# Nanobody variants against a Complex 1 LYR protein

The target was a Complex 1 LYR protein domain-containing protein from saccharomyceta.

Target sequence: MARLSGLQREVLKLYRQCVRTVKTKPPSAQEHWRKFIRGEFKRYQHLTKKDFGAIEHLIRVGHRRFEMLSDPQIKDING

Starting nanobody, numbered sequentially along the chain: EVQLVESGGGVVQPGGSLRLSCVASRILSSNSIMAWYRQTPGNQRDWLATIISESKLLYADSVKGRFTVSRDNAKNTVYLQMNSLRPEDTALYYCRDFDYGYWGQGTLVTVSS

Modelled complex:
């Protein structure tokens, strides 16, 4: 319970960081990025409460993928 | 501990083609996000291409239409096909694993007549 709620807070923090960062993208690309972010975070919603290791791994991967969203050279997720 | 090994660099004339390979020490899947960058001396690394999935490929404007990124998951390998090469494409080319944040050592491409 306490460990799961801590992981849930980390996921929400990462989500908020991603949503804030979308605003730095060109207006024509922002909805494309929102779709991508929604798809990435759906995976957390489908994990079971007993699979803490999988959730922790996805949080680490999510931080690395946030680096891609944060890269000003990468303007749009739709080619 | 993911290792990435780039290969396929070399000397080529302007207008020529090269195919770079990046072999990962981990299993790549359809959800793996991999990218190519290049660097000239004294400059930061420039992003070139990202493969998110077989149907979602991203390219920098400077290489769009000339470079193609692809992946063969059976070989844990990402490719960069470089066509219509120009002298300004001379650089050290790097592969990056966005799932783990690792970089390869780079492979040198020299475009010179």
């Amino acid at each position: 319970m306490a460990r799961l709620s801590g992981l849930q807070r980390e996921v929400l923090k990462l989500y908020r960081q991603c949503v804030r960062t979308v605003k730095t993208k060109p207006p024509s690309a922002q909805e494309h990025w929102r779709k991508f972010i929604r798809g990435e975070f759906k995976r957390y919603q489908h994990l079971t409460k007993k699979d803490f290791g999988a959730i922790e791994h996805l949080i680490r991967v999510g931080h690395r993928r946030f680096e891609m969203l944060s890269d000003p050279q990468i303007k749009d997720i739709n080619g | 501990e993911v290792q990435l090994v780039e290969s396929g660099g070399g000397v080529v004339q302007p207008g020529g083609s090269l195919r770079l390979s990046c072999v990962a020490s981990r299993i790549l899947s359809s959800n793996s996000i991999m990218a190519w960058y290049r660097q000239t001396p004294g400059n930061q690394r420039d992003w070139l291409a990202t493969i998110i999935s077989e149907s979602k490929l991203l390219y920098a404007d400077s290489v769009k239409g000339r470079f193609t990124v692809s992946r063969d998951n059976a070989k844990n390998t990402v490719y960069l096909q470089m066509n219509s090469l120009r002298p300004e494409d001379t650089a050290l080319y790097y592969c990056r694993d966005f799932d783990y944040g690792y970089w390869g050592q780079g492979t040198l491409v020299t475009v010179s007549s």

All structures and effects on binding described here were computed, not measured.

## The CDR3 edge

The first variant paired Y100F with G101P in the starting nanobody, which served as the template. The binder's Tyr100 had rested against target His57, and Gly101 had grazed target Arg64. Predicted binding was essentially unchanged, so neither replacement was kept. Phe100 only brushed Arg64 while Pro101 packed against it, apparently an even trade for the His57 contact.

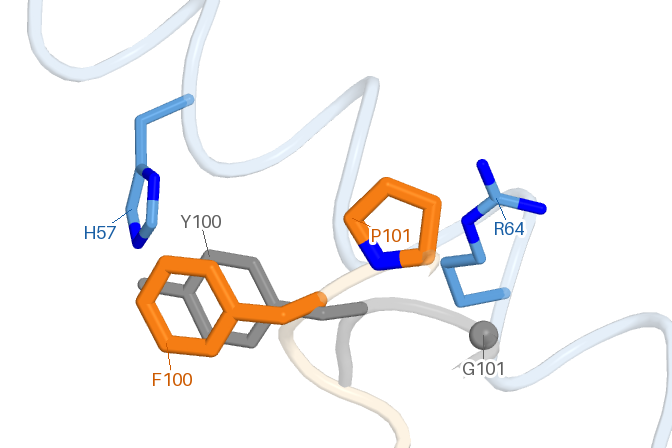
Y100F and G101P near target His57 and Arg64, with old side chains in gray, new ones in orange and target residues in blue. In every panel, a dashed line is a polar contact in that particular model; the discussion ignores those that don't recur across predictions.

Y100L, on its own, removed the ring that lay against target His57. It was predicted to leave the complex about as stable, and the template stayed. Leu100 hydrogen-bonded to target Arg64 through its backbone, and an aromatic side chain seemed dispensable here.

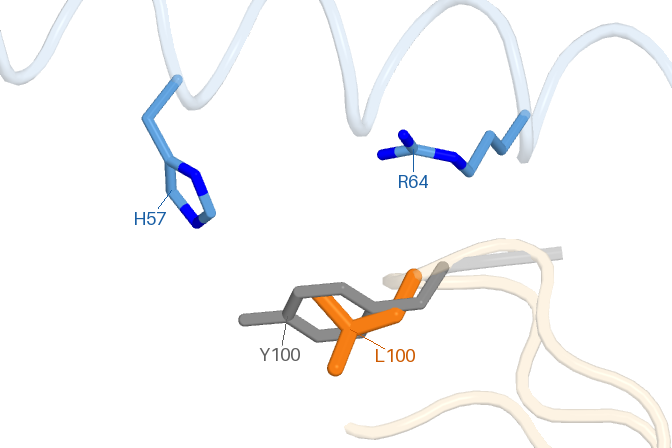
Y100L with target His57 and Arg64.

## The loops around target Arg65, Met68 and Ile77

In CDR1, S32H replaced a serine that only skimmed target Arg65. This was predicted to strengthen binding, and the variant became the template. His32 made no more contact than serine had, but the binder's Ile52 now reached target Phe36 and Met68. The effect may have been indirect, through the way the loops sat.

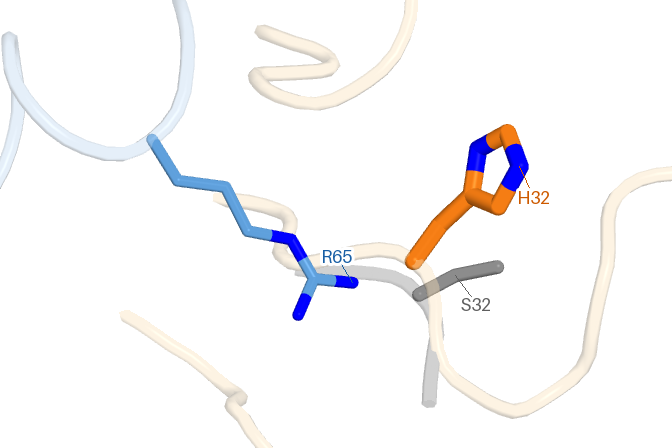
S32H beside target Arg65.

K56R in CDR2 came together with F98I in CDR3. Lys56 had made glancing contact with target Ile77 and Asn78, and Phe98 had packed against target Met68. The pair was predicted to stabilize the complex greatly and was carried forward as the new template.

Arg56 lay against target Phe36 and Ile77 and hydrogen-bonded to Asn78 and the Ile77 backbone. Arginine's flat guanidinium group can both pack and donate several hydrogen bonds, which plausibly suited this target loop. Ile98 kept the Met68 contact, while the binder's Ile33 and Ile52 lost theirs and Ile52 also left Phe36. This variant could not divide the credit between the replacements.

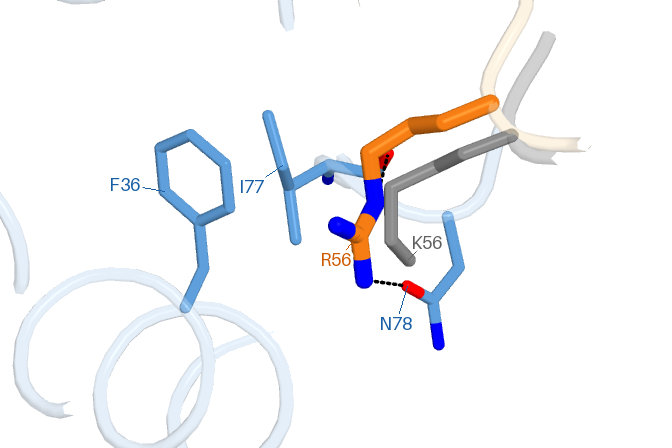
K56R with target Phe36, Ile77 and Asn78.

Next came N31Y with I98H. The backbone of Asn31 had hydrogen-bonded to target Arg65, and Ile98 had sat on target Met68. Binding was predicted to weaken sharply, and both were dropped. Tyr31 kept the backbone bond, and His98 packed against target Arg64 and Met68 while bonding to the Arg64 backbone. However, the binder's Arg56 lost its bond to the target Ile77 backbone. A polar ring may have fitted poorly beside methionine, though Tyr31 could also have contributed.

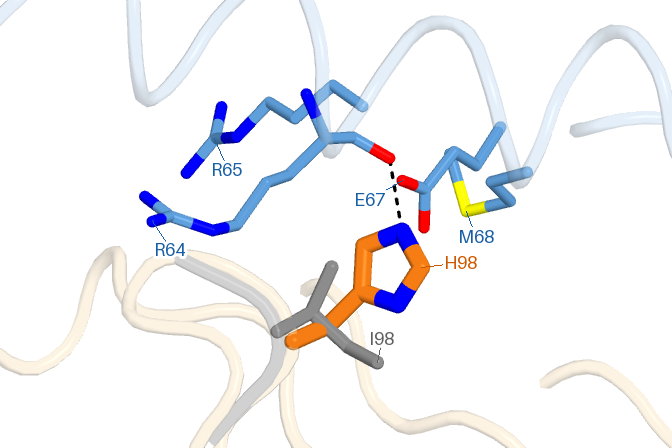
I98H among target Arg64, Arg65, Glu67 and Met68.

H32W and R96Y changed a histidine that grazed target Arg65 and an arginine with no lasting target contact in this template. The complex was predicted to be much less stable, so the template stood. Neither new ring engaged the target steadily, and the binder's Arg56 again lost its bond to the target Ile77 backbone. The added bulk may have disturbed the loops, but the contacts gave no clear explanation.

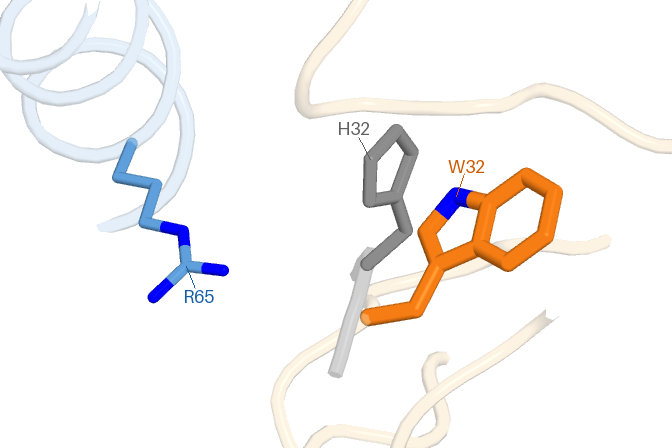
H32W near target Arg65.

I33T and L58Y altered two hydrophobic contacts, Ile33 against target Arg65 and Leu58 against target Ile77. Together they were predicted to weaken binding severely and were discarded. No reliable binding arrangement emerged, so new contacts could not be assigned. Threonine's polarity or tyrosine's size could each have spoiled the fit.

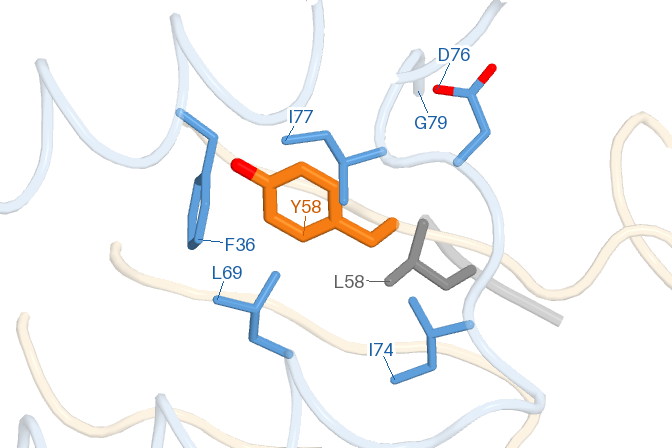
L58Y with target Phe36, Leu69, Ile74, Asp76, Ile77 and Gly79.

I33V alone trimmed one methyl group from the side chain resting on target Arg65. The predicted stability of the complex hardly moved, and the template kept isoleucine. Val33 still packed against Arg65, suggesting that a smaller branched hydrophobe was enough.

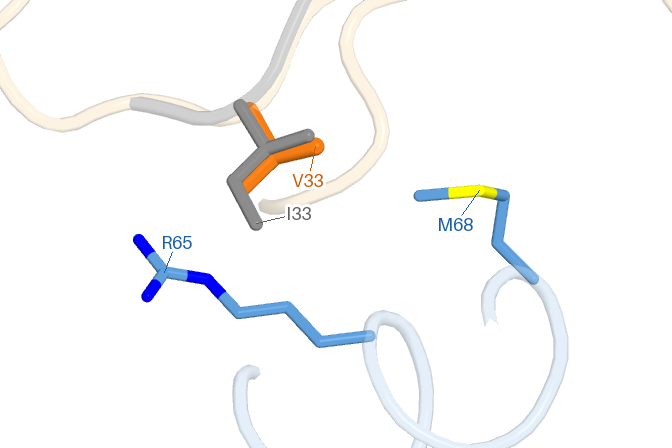
I33V with target Arg65 and Met68.

I98L exchanged the isoleucine on target Met68 for its isomer. It was predicted to destabilize the complex substantially and was not adopted. Leu98 still touched Met68, as the binder's Ile33 and Ile52 now did, but Arg56 lost its packing and hydrogen bond with target Ile77. As a lone replacement, this suggested that shape mattered at position 98 beyond hydrophobicity. Moving the branch point one carbon outward may have shifted how the whole nanobody sat.

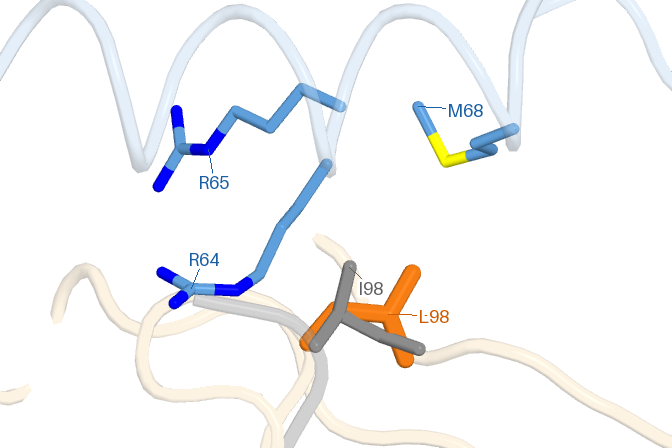
I98L with target Arg64, Arg65 and Met68.

Another variant combined I33A and Y100T, shortening the residues that lay against target Arg65 and His57, respectively. A large loss of binding was predicted, and the template was retained. Ala33 still met Arg65 and Thr100 brushed target Arg64, but the binder's Arg56 lost its hold on target Ile77 and Asn78. Since position 100 had already tolerated change, an undersized Ala33 was the likelier cause.

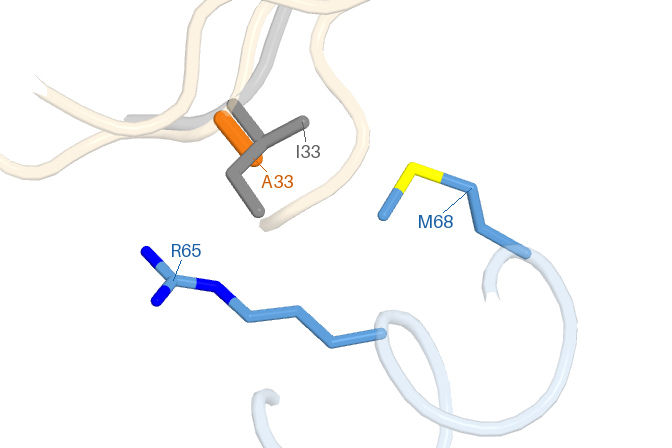
I33A with target Arg65 and Met68.

## CDR2 and its neighbors

T50V, R56I, L57D and G101Q were introduced together. Thr50 had packed on target Met68, and Arg56 had engaged target Phe36, Ile77 and Asn78. Leu57 and Gly101 had only skimmed target Gly79 and Arg64, respectively. The set was predicted to destabilize the complex markedly and was dropped.

Val50 kept the Met68 contact, Asp57 remained peripheral and Gln101 packed against Arg64. Ile56 touched only Ile77, and its side chain could form no hydrogen bonds. That loss was a plausible cause, although it was not isolated.

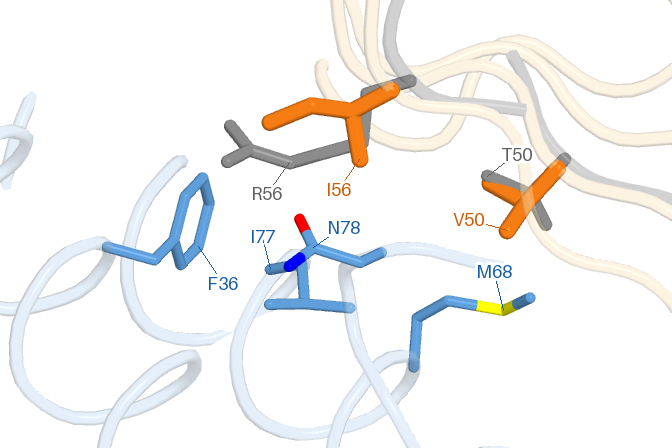
R56I and T50V with target Phe36, Met68, Ile77 and Asn78.

The following variant carried S30R, I33L, I52S and R56S. Ser30 had no regular target partner, Ile33 had rested on target Arg65, Ile52 on target Ile77, and Arg56 had contacted target Phe36, Ile77 and Asn78. Predicted binding was far weaker, so none was kept. The nanobody could not be placed with confidence. Two small polar serines probably left Ile77 poorly covered, though the CDR1 replacements might also have mattered.

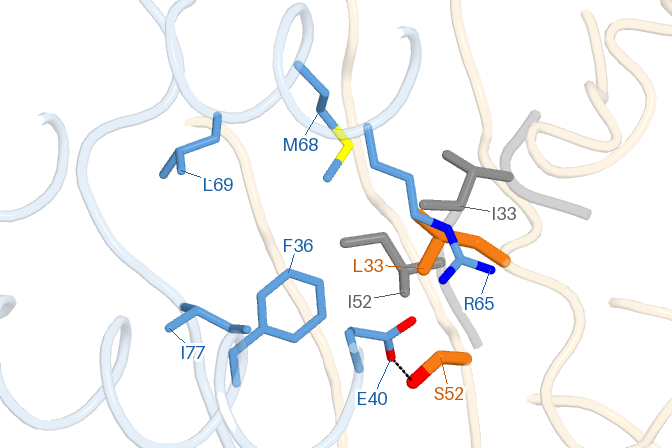
I33L and I52S with target Phe36, Glu40, Arg65, Met68, Leu69 and Ile77.

R96N and Y100T replaced an arginine that lacked steady target contact and the tyrosine on target His57. The complex was predicted to be about as stable as before, leaving the template in place. Asn96 found no lasting partner, and Thr100 grazed target Arg64. The binder's Arg56 lost its bond to the target Ile77 backbone here too, so that loss alone seemed insufficient to explain the earlier drops. The tolerance of Thr100 also added to the suspicion about Ala33.

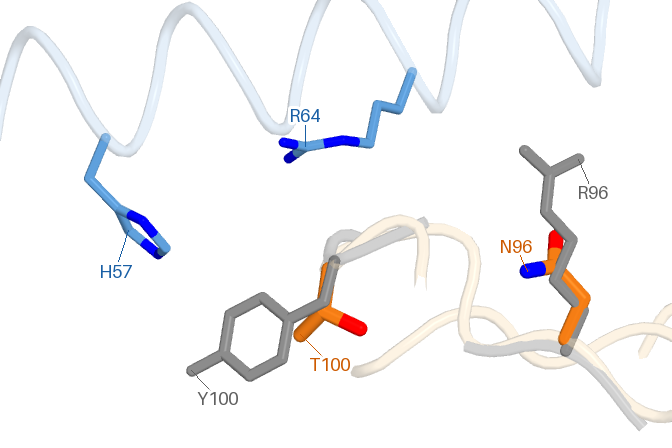
Y100T and R96N with target His57 and Arg64.

E54S removed a CDR2 charge that had no consistent contact with the target. It made no appreciable difference to predicted binding and was not carried forward. Ser54 stayed clear of the target as well, which probably explained the indifference.

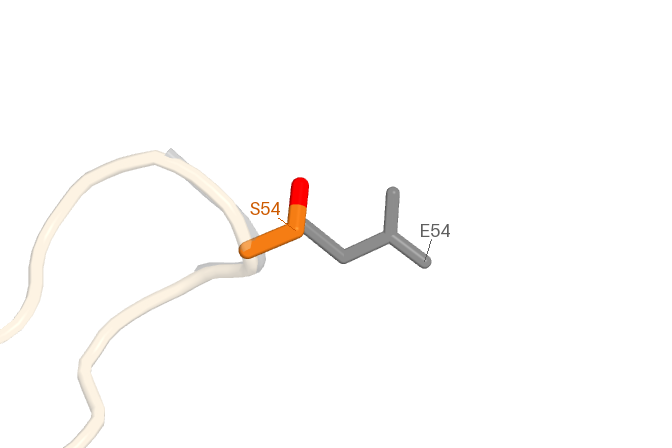
E54S, with no target residue close enough to be drawn.

H32Y accompanied I52R. His32 had lightly touched target Arg65, and Ile52 had packed against target Ile77. These replacements were predicted to weaken binding greatly and were set aside. The modelled placement was too uncertain to yield contacts. A charge at position 52 may have suited the hydrophobic patch around Ile77 poorly, but a role for Tyr32 could not be excluded.

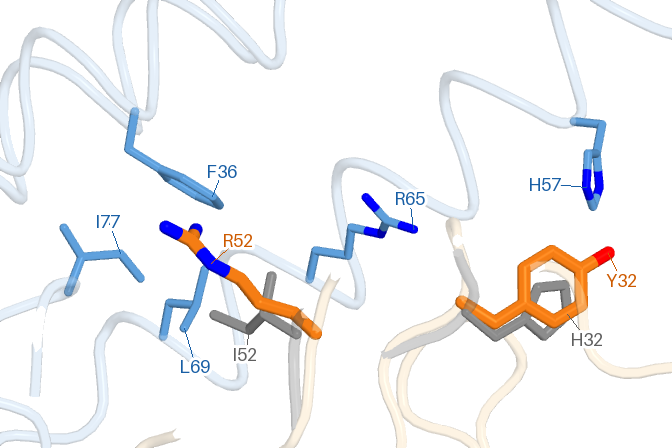
I52R and H32Y, laid onto the earlier design's pose, with target Phe36, His57, Arg65, Leu69 and Ile77.

## Across the target helix and the adjoining hydrophobic patch

N31D was tried with I98F, which restored the original phenylalanine. Asn31 had bonded through its backbone to target Arg65, and Ile98 had packed on target Met68. The prediction was a much less stable complex, and the template held.

Asp31 kept the backbone bond and added a salt bridge to target Arg43, while the binder's Arg96 paired with target Glu67. Phe98 touched Met68, but the binder's Arg56 left target Phe36. The added salt bridges evidently did not compensate, and the result was consistent with a preference for isoleucine at position 98.

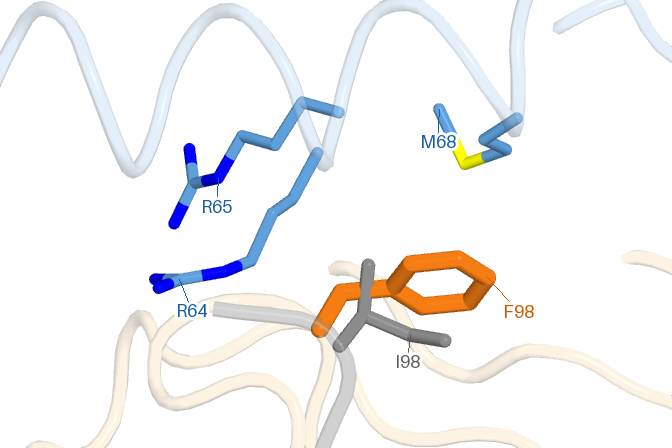
I98F with target Arg64, Arg65 and Met68.

I33R, I98F, D99G and Y100R all changed residues facing the target helix. Ile33 had touched its Arg65, Ile98 its Met68 and Tyr100 its His57, while Asp99 had packed on Val61 and formed a salt bridge with Arg65. The combination was predicted to destabilize the complex severely and was dropped. No dependable bound structure resulted. Removing an acid and adding two arginines near target Arg64 and Arg65 probably created repulsion.

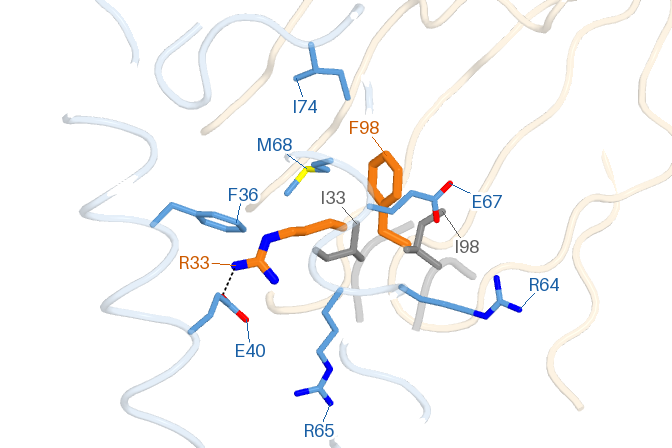
I98F and I33R with target Phe36, Glu40, Arg64, Arg65, Glu67, Met68 and Ile74.

I98F and D99G were also combined with N31S and I52L. In the template, Asn31 and Asp99 had bonded to target Arg65, with Asp99 also touching Val61, and Ile52 and Ile98 had packed on target Ile77 and Met68, respectively. Binding was predicted to be far weaker, and the template was kept.

Ser31, Leu52 and Phe98 preserved their predecessors' contacts, but Gly99 merely skimmed the helix, and the binder's Arg56 stopped packing on target Phe36 and Ile77. The missing salt bridge and the ring at position 98 were both plausible causes.

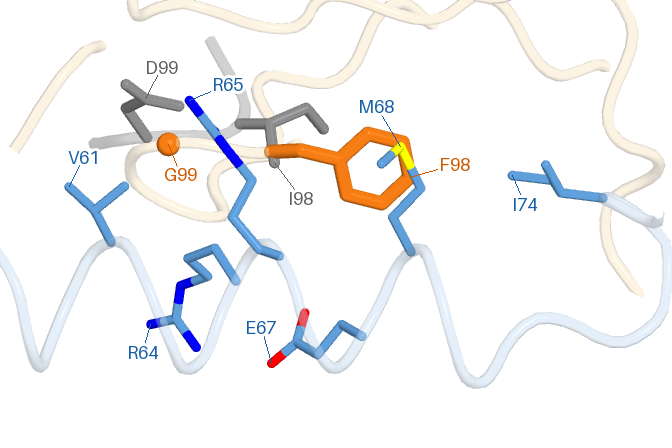
I98F and D99G with target Val61, Arg64, Arg65, Glu67, Met68 and Ile74.

I33V, I52W, S55G and Y100L spanned all three loops. Ile33 had rested on target Arg65, Ile52 on target Ile77 and Tyr100 on target His57, while Ser55 had no steady partner. The variant was predicted to stabilize the complex and became the template.

Trp52 spread across target Phe36, Leu69 and Ile77. Val33 stayed on Arg65, Leu100 brushed target Arg64 and Gly55 remained out of contact. The binder's Asp46 gained a hydrogen bond to target Gln73, while Asn31 lost its bond to Arg65. Because I33V and Y100L had each been neutral alone, the broad indole on a hydrophobic patch was the likeliest source of the gain, though Gly55 or the combination could have helped.

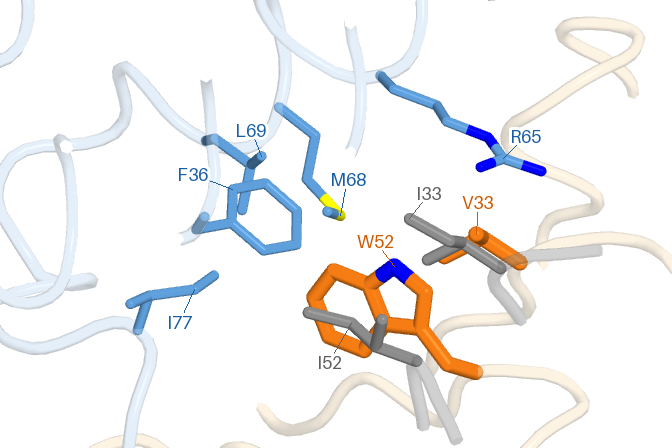
I52W and I33V with target Phe36, Arg65, Met68, Leu69 and Ile77.

## What the target wanted from a binder

That last variant was the best overall, with a confidently modelled interface and far stronger predicted binding than the starting nanobody. It carried S32H, I33V, I52W, S55G, K56R, F98I and Y100L.

Final sequence: EVQLVESGGGVVQPGGSLRLSCVASRILSSNHVMAWYRQTPGNQRDWLATIWSEGRLLYADSVKGRFTVSRDNAKNTVYLQMNSLRPEDTALYYCRDIDLGYWGQGTLVTVSS

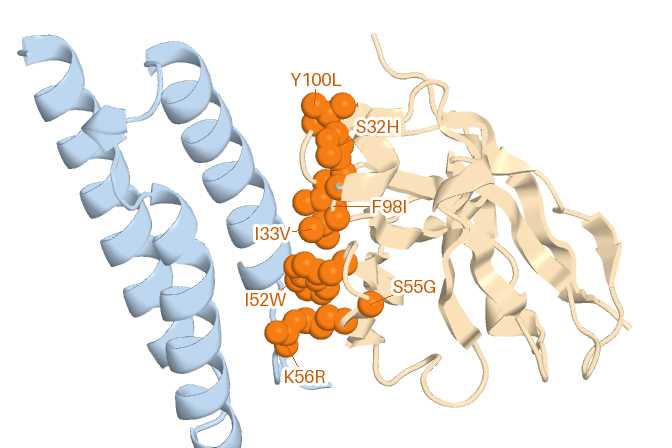
The whole final complex, with the target in pale blue, the binder in pale orange and side chains that differ from the start as orange spheres.

Around target Phe36, Leu69 and Ile77, the predictions favored hydrophobic cover from the binder's Trp52 and Leu58, with Arg56 both packing and hydrogen-bonding to the Ile77 and Asn78 loop. In the framework, Trp47 lay against target Gln73 and Ile74, Asp46 bonded to Gln73 and Asp61 paired with target Lys75, though none of these was varied.

On the target helix, they favored the binder's Ile98 against Met68 and Arg65, isoleucine or valine at position 33 against Arg65, and an acidic Asp99 to pair with that arginine. Thr50 also rested on Met68. Histidine was preferred to serine at binder position 32, apparently indirectly, while positions 54 and 100 were tolerant.

The clearest thing to avoid was leucine at binder position 98. With less certainty, since these came in combinations, the predictions also disfavored rings at 98, alanine or polar residues at 33, serine or arginine at 52, larger aromatics at 32, and giving up Arg56 or Asp99.